Interviewer: What surface of the target does this binder cover?

Designer: The target is a nucleotidyltransferase domain-containing protein from the TACK group. The minibinder lies across an exposed tyrosine and a proline-rich loop, with acidic side chains on either flank. All structures and binding outcomes here are computational predictions, not experimental measurements.

Interviewer: Here is the target sequence: MGCVRKILRIDIGKIWDGRPAIEHLANYIEQLSKLTNVRAVVVIGSRASGTWKLSSDIDAIVVVDKAVSYTELPPPGVVDPRIYTVKELFEAINAAEYELIEAFEEGKVVYDDGIWKEMLKTYEEVKERLKIRRYKKGWRIHAEAKT

And the starting binder: MNVTVLFIPASEVPEARRLVEENLPPGARFEIGPGTYPEYAVLALLWADDDDDDDADAVERLVERVKERFGIRRSRPRRLTRAEAEERLAA

This is the structural model for those sequences.
């Protein structure tokens, strides 16, 4: 309940129906919260960068305590949720998955109970070890860091 | 293992099943069935990891065809261990 109210204060633009996109995200998170404890929500993509269009999806990293069966998930509508358990998030950071690089570098954190801030430390260690750096509109991982 | 999930209008399940069965590559599997929300069914497409490049293109084309036919937005595919995928597919 508290995370939904905090989420509603964040501006990520509007949807084709003219309503704030954040309301769609908040509604999805409210439904998901009935099934599992939501620890963090981070908007990525065009809605984080401000380049959104009315037709843009709402791309979000969602961190949860426990996995939820696909048959129990709420229909996402215009939300494109990337749902990670804490363990999955830790593993994906260490694997330098590009959407998590984007999330930590450019994501708009709309809710965090502390877990995202904690994982930021892990990300900074990986970034330093792998020499992750901005390259054009994306990211480059320096392969020589392993040799 | 890779998993992608699509929410199919419940009235469209027979046609969606037919479309998937006719186009599913040999190395992939699917599940389709009701979820908690009665207006929708859940379609899950699963295919093996790194050494199945031949199937990945076919699955991607199938996903796009399903999305176009039924007007669906989809989540991005996720890489999961086999155990994680089974947990996420358990009802």
């Amino acid at each position: 309940m508290g995370c939904v109210r905090k989420i509603l204060r964040i501006d990520i633009g509007k949807i084709w129906d003219g309503r704030p996109a954040i309301e769609h995200l908040a509604n999805y998170i409210e439904q998901l919260s009935k099934l599992t404890n939501v620890r963090a929500v981070v908007v990525i993509g065009s809605r984080a960068s401000g380049t959104w269009k009315l037709s843009s999806d709402i791309d979000a990293i969602v961190v949860v305590d426990k996995a939820v069966s696909y048959t129990e998930l709420p229909p996402p509508g215009v939300v494109d949720p990337r749902i990670y358990t804490v363990k999955e998030l830790f593993e994906a950071i260490n694997a330098a998955e590009y959407e998590l690089i984007e999330a930590f570098e450019e994501g708009k954190v709309v809710y965090d109970d502390g877990i995202w801030k904690e994982m930021l430390k892990t990300y900074e260690e990986v970034k330093e070890r792998l020499k992750i750096r901005r390259y054009k509109k994306g990211w480059r991982i320096h392969a020589e860091a392993k040799t | 293992m890779n998993v992608t999930v699509l929410f199919i209008p419940a009235s469209e399940v027979p046609e969606a099943r037919r479309l998937v069965e006719e186009n599913l590559p040999p190395g992939a599997r699917f599940e389709i069935g009701p979820g908690t929300y009665p207006e929708y069914a859940v379609l899950a497409l699963l295919w093996a990891d790194d050494d199945d490049d031949d199937d990945a293109d076919a699955v991607e084309r199938l996903v796009e065809r399903v999305k176009e036919r039924f007007g669906i937005r989809r989540s991005r595919p996720r890489r999961l261990t086999r155990a994680e995928a089974e947990e996420r597919l358990a009802a």

Each round alters the incumbent, the best design so far. What does E84→R do, in the binder's third helix?

Designer: It is expected to help. The glutamate sits near two like charges, target E88 and E91, whereas arginine forms salt bridges with both. Trading repulsion for attraction probably outweighs having target K87 nearby. R84 is carried forward.

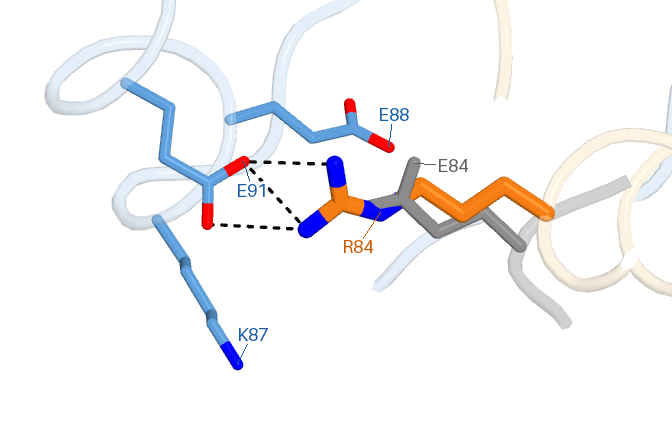
E84→R near target K87, E88 and E91, with the old side chain gray, the new one orange and target residues blue. Here and below, any dashes link polar atoms that lie close in one sampled model; some don't hold up in repeat predictions, and the text doesn't count them.

Interviewer: What about L80→M, E87→L, R88→E and A91→L together?

Designer: A large predicted loss, with no reliable placement on the target. Binder R88 normally rests against target A67 and Y70 and pairs with target E88, which a glutamate would repel. That makes it a suspect, since the other three positions only graze the surface, but the changes can't be separated.

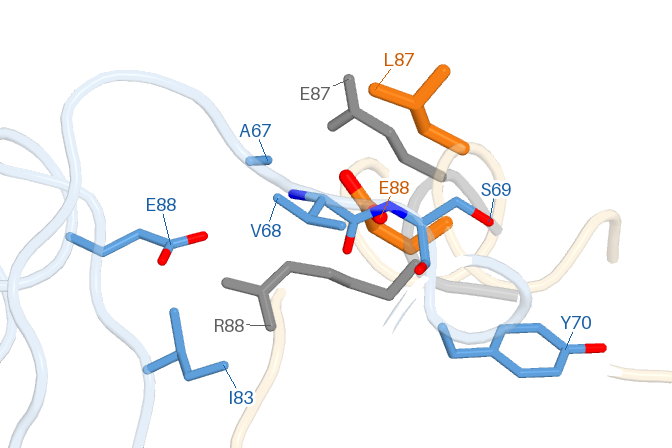
R88→E and E87→L with target A67, S69, Y70 and E88.

Interviewer: Round three is G35→Q, in a binder loop.

Designer: That is expected to hurt badly, and the model cannot settle on a complex. G35 just brushes target T71, while its neighbor T36 hydrogen-bonds to that residue, backbone to backbone. Glycine may allow a loop shape that other residues find awkward.

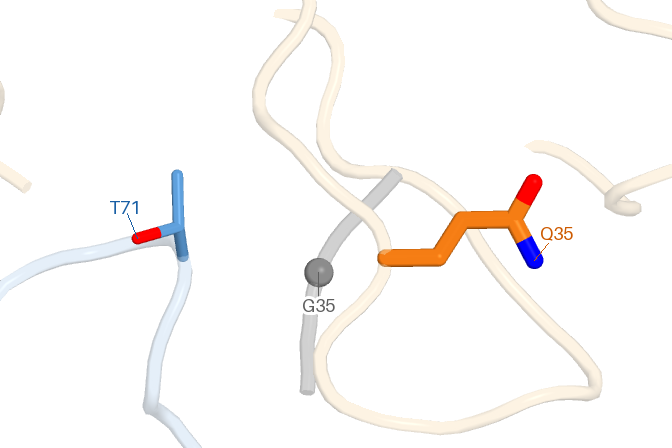
G35→Q beside target T71.

Interviewer: How do Y37→F, R73→M, R84→L and A91→V fare?

Designer: The predicted loss is large, and the binding position becomes uncertain. The set removes two positive charges: binder R73, paired with target D57, and R84, paired with target E88 and E91. It also takes the hydroxyl from Y37, which lies on target L73, P74 and P75. No single change can be blamed.

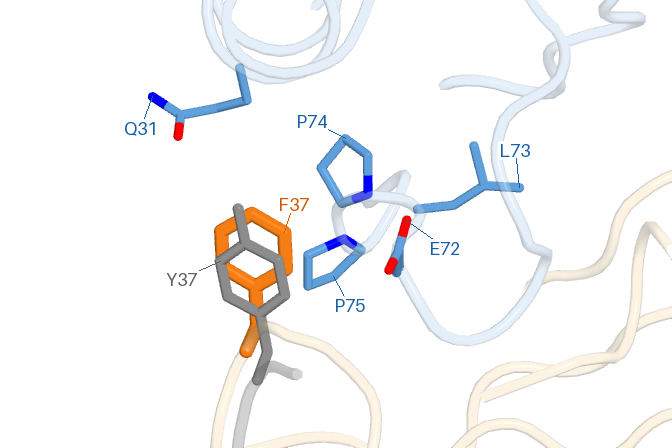
Y37→F near target L73, P74 and P75.

Interviewer: Then come R76→Q, E87→Q, R88→Y and A90→T.

Designer: These are expected to hurt greatly, leaving no trustworthy docked structure. Tyrosine cannot reproduce the salt bridge from binder R88 to target E88, and threonine might disturb A90's backbone hydrogen bonds to target S69 and T71. Both explanations are tentative.

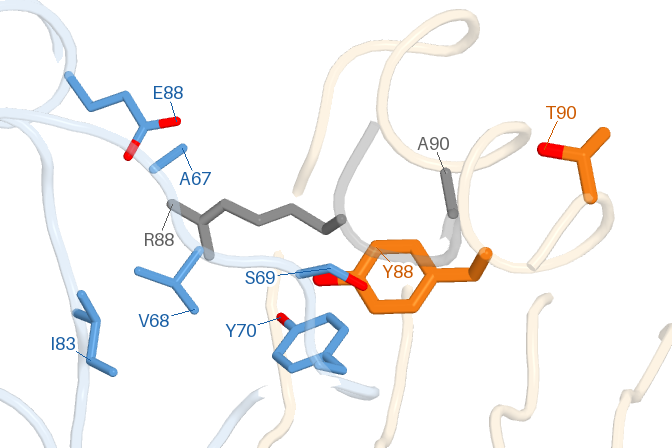
R88→Y and A90→T laid onto the earlier pose, near target S69, Y70 and E88.

Interviewer: Round six combines F7→W, E31→R, R74→N and R76→L.

Designer: It brings a predicted gain, and all four changes are kept. In the first strand, F7 touches target P76, while the broader tryptophan also reaches Y70 and P75. In a loop, N74 replaces glancing contacts with hydrogen bonds to target D57 and the G77 backbone. In the fourth strand, L76 removes a positive charge beside target R82 and lies against P76 and P81. R31 makes no lasting contact. Better coverage of the prolines is a plausible reason, though the credit belongs to the set.

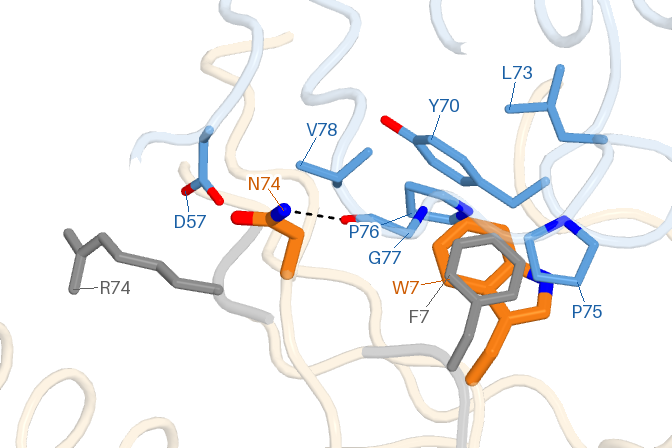
F7→W and R74→N with target D57, Y70, P75, P76 and G77.

Interviewer: What happens with G35→Q on this incumbent?

Designer: It is expected to hurt. The binder shifts, and the glutamine finds no steady partner. Binder T36 loses its hydrogen bonds to target T71, and Y37 leaves target P74. New contacts from binder V3 and W7 apparently don't compensate.

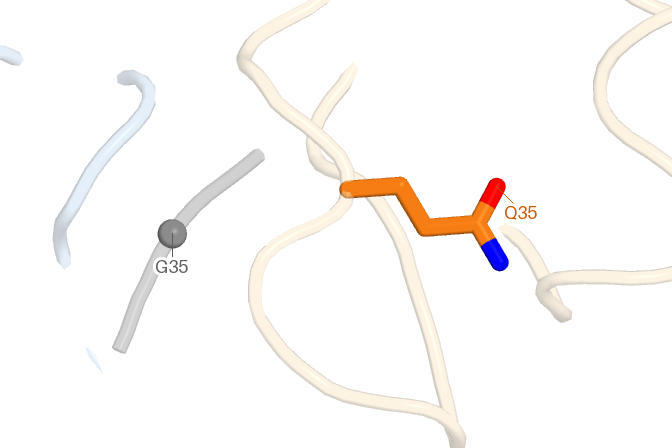
G35→Q, with the old binder laid onto the new pose and no target residue close enough to draw.

Interviewer: And N74→M?

Designer: The prediction is essentially level, so N74 stays. Methionine gives up the hydrogen bonds but lies against target D57, P76, V78 and D80. Meanwhile, binder R78 swaps its bonds with target E88 and the I83 backbone for similar ones with D80 and the P81 backbone. The exchanges seem to balance.

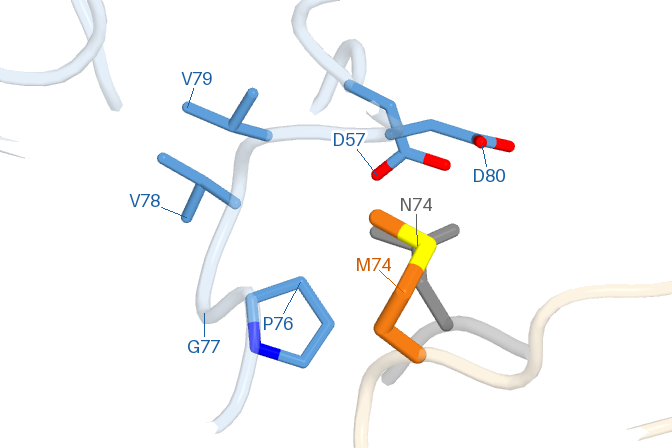
N74→M among target D57, P76, V78 and D80.

Interviewer: Round nine has R73→V, R78→L, E87→D and L89→F.

Designer: A steep predicted loss follows. V73 drops the salt bridge to target D57 and the hydrogen bond to the S55 backbone. L78 touches target Y70 in place of I83, Y84 and E88. F89 keeps its predecessor's contact with Y70, and D87 has no stable partner. Removing two paired arginines is the likeliest cause, though it isn't isolated.

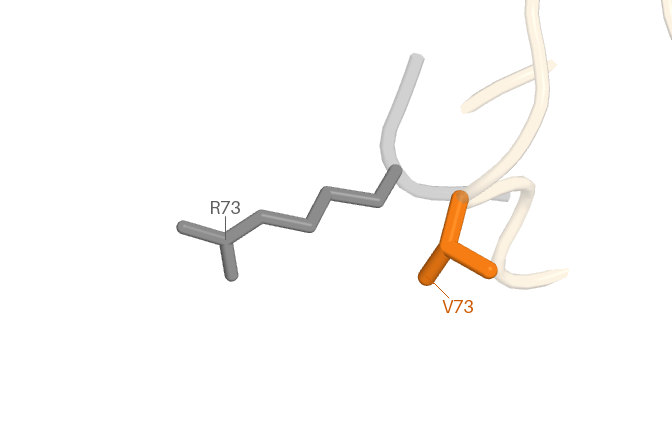
R73→V, with the old binder laid onto the new pose and no target residue near enough to show.

Interviewer: What does G35→D do?

Designer: It is expected to hurt severely, with no dependable complex emerging. Glutamine and aspartate differ in size and charge, yet both fare poorly, which suggests that this loop beside target T71 depends on glycine's smallness or flexibility.

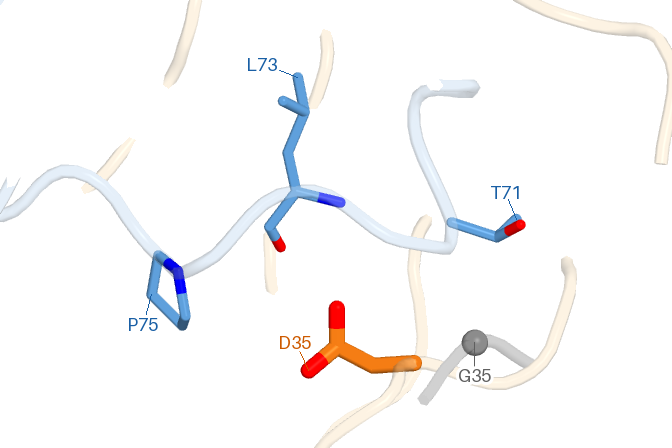
G35→D near target T71, L73 and P75.

Interviewer: And G33→M, in the binder's second strand?

Designer: That gives a predicted gain and joins the incumbent. The glycine makes no consistent contact, whereas methionine reaches target T71, probably adding useful nonpolar packing. Strands also generally suit methionine better than glycine. Elsewhere, binder W7 gains target L73, and N74 trades its hydrogen bond to target D57 for one to the V79 backbone.

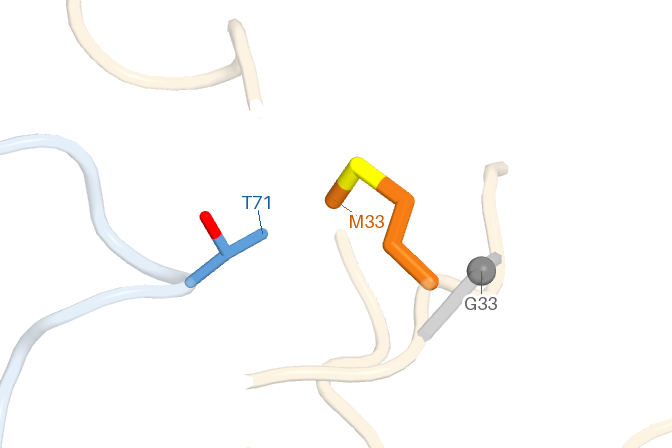
G33→M beside target T71.

Interviewer: Round twelve is R78→M, in the fourth strand.

Designer: Here the predicted loss is large. Methionine touches target Y70 but supplies neither the salt bridge to target E88 nor the hydrogen bond to the I83 backbone. As a lone change, it is good evidence that this position needs arginine's charged, hydrogen-bonding tip.

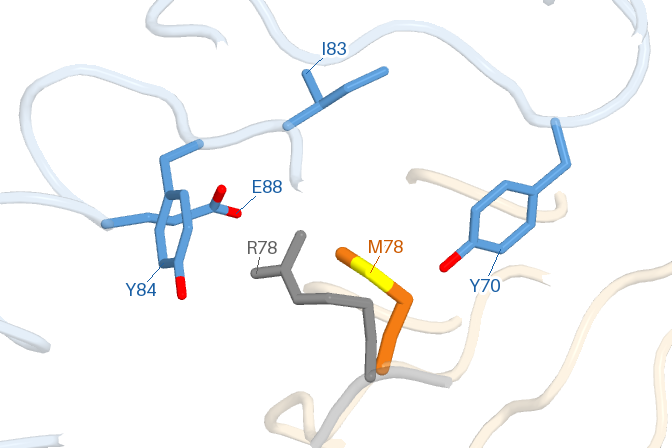
R78→M with target Y70, I83, Y84 and E88.

Interviewer: How about Y37→F, R73→K, R88→S and A90→L?

Designer: Together they are expected to hurt a great deal. F37 still covers target L73, P74 and P75, but K73, S88 and L90 all lose their hold, and binder R78 lets go of target I83 and E88. Lysine retains the charge without retaining the bridge to target D57, so arginine's shape may matter, although the other changes cloud that reading.

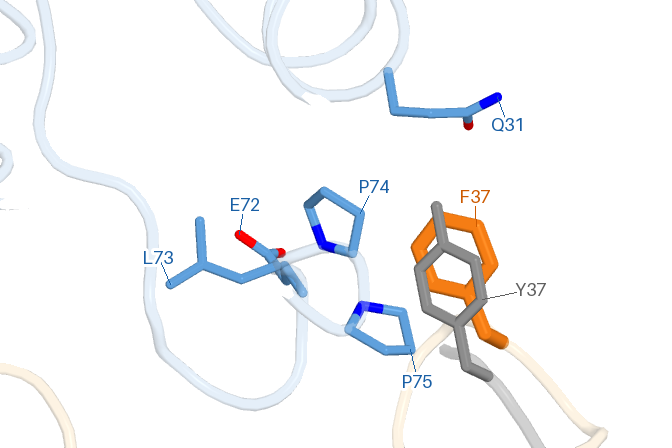
Y37→F against target L73, P74 and P75.

Interviewer: Next are M33→F, R73→H, R88→N and L89→T.

Designer: This is a heavy predicted loss, and the model can't place the binder with confidence. Two salt-bridging arginines go at once, along with the methionine on target T71 and the leucine on target Y70. Any of those could contribute.

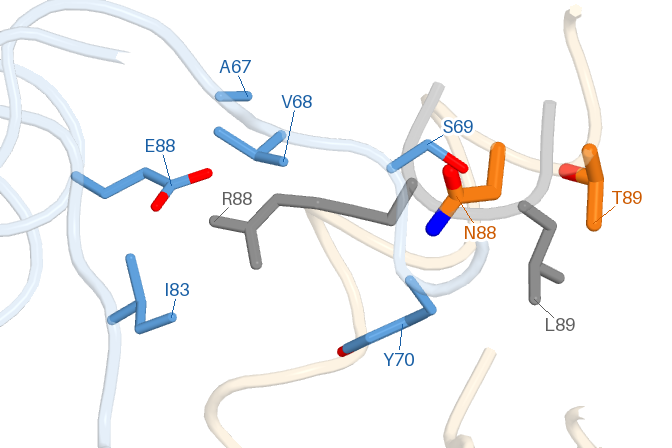
R88→N and L89→T laid onto the earlier pose, near target A67, S69, Y70 and E88.

Interviewer: What does E87→A do, in the third helix?

Designer: It is expected to make little difference, and E87 stays. Both side chains only skim target A67 and S69. A few contacts rearrange elsewhere, but this glutamate appears to contribute little.

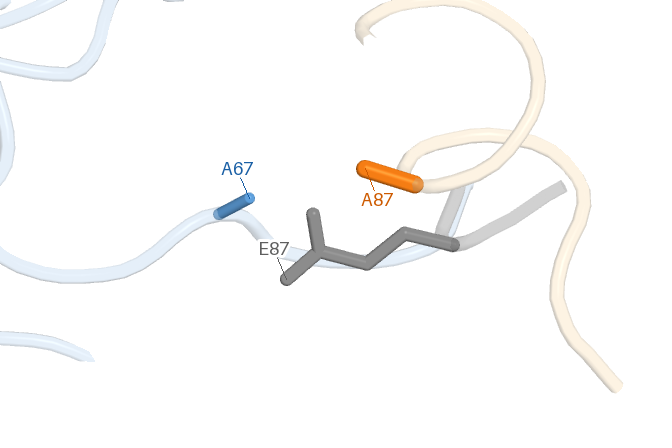
E87→A beside target A67.

Interviewer: And A91→I, at the binder's C-terminus?

Designer: A predicted loss. Alanine scarcely meets target T71, and isoleucine gains no steady contact. Binder A90 loses its backbone hydrogen bond to target S69, and R78 loses its bonds to target I83 and E88. Extra bulk may unsettle the tail, but the contacts don't explain why R78 is affected.

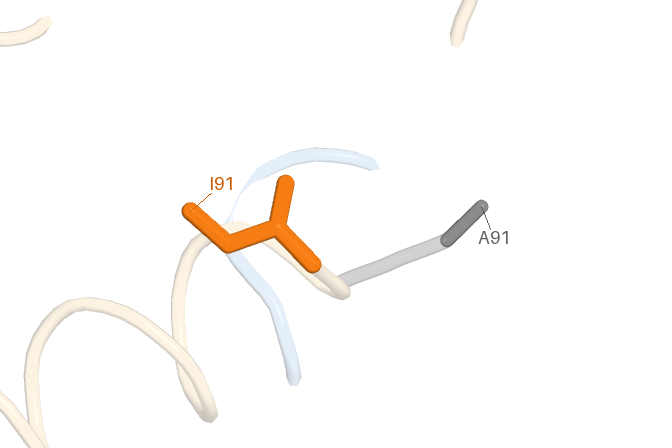
A91→I, with the old binder laid onto the new pose and no target residue within drawing range.

Interviewer: Which design comes out best overall?

Designer: The incumbent from round eleven, carrying F7→W, E31→R, G33→M, R74→N, R76→L and E84→R. It shows a large predicted gain over the start, and its interface is modeled with confidence.

Its sequence is: MNVTVLWIPASEVPEARRLVEENLPPGARFRIMPGTYPEYAVLALLWADDDDDDDADAVERLVERVKERFGIRNSLPRRLTRARAEERLAA

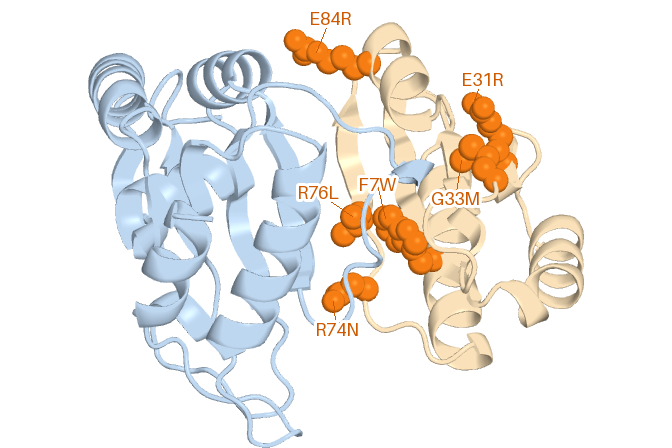
The whole final complex, with the target pale blue, the binder pale orange and side chains that differ from the start as orange spheres.

Interviewer: So what does this target want from a binder?

Designer: The predictions favor a nonpolar center flanked by arginines. Binder V5, V42 and L89 cover target Y70, and M33 meets T71. The aromatic W7, Y37 and Y40 cover the target's stretch from L73 to P76, while binder L76 rests on P81.

On the flanks, binder R73 pairs with target D57, binder R78 and R88 with target E88, and R84 with both E88 and E91. Single changes support R78 and R84, whereas the evidence for R73 and R88 comes only from combinations.

The models also favor glycine at binder position 35 and a small residue at 91, next to the backbone hydrogen bonds of T36 and A90. Position 74 accepts asparagine or methionine, and 87 glutamate or alanine. The predictions argue against placing acids opposite the target's glutamates, trading paired arginines for nonpolar residues, or adding bulk at 35 and 91.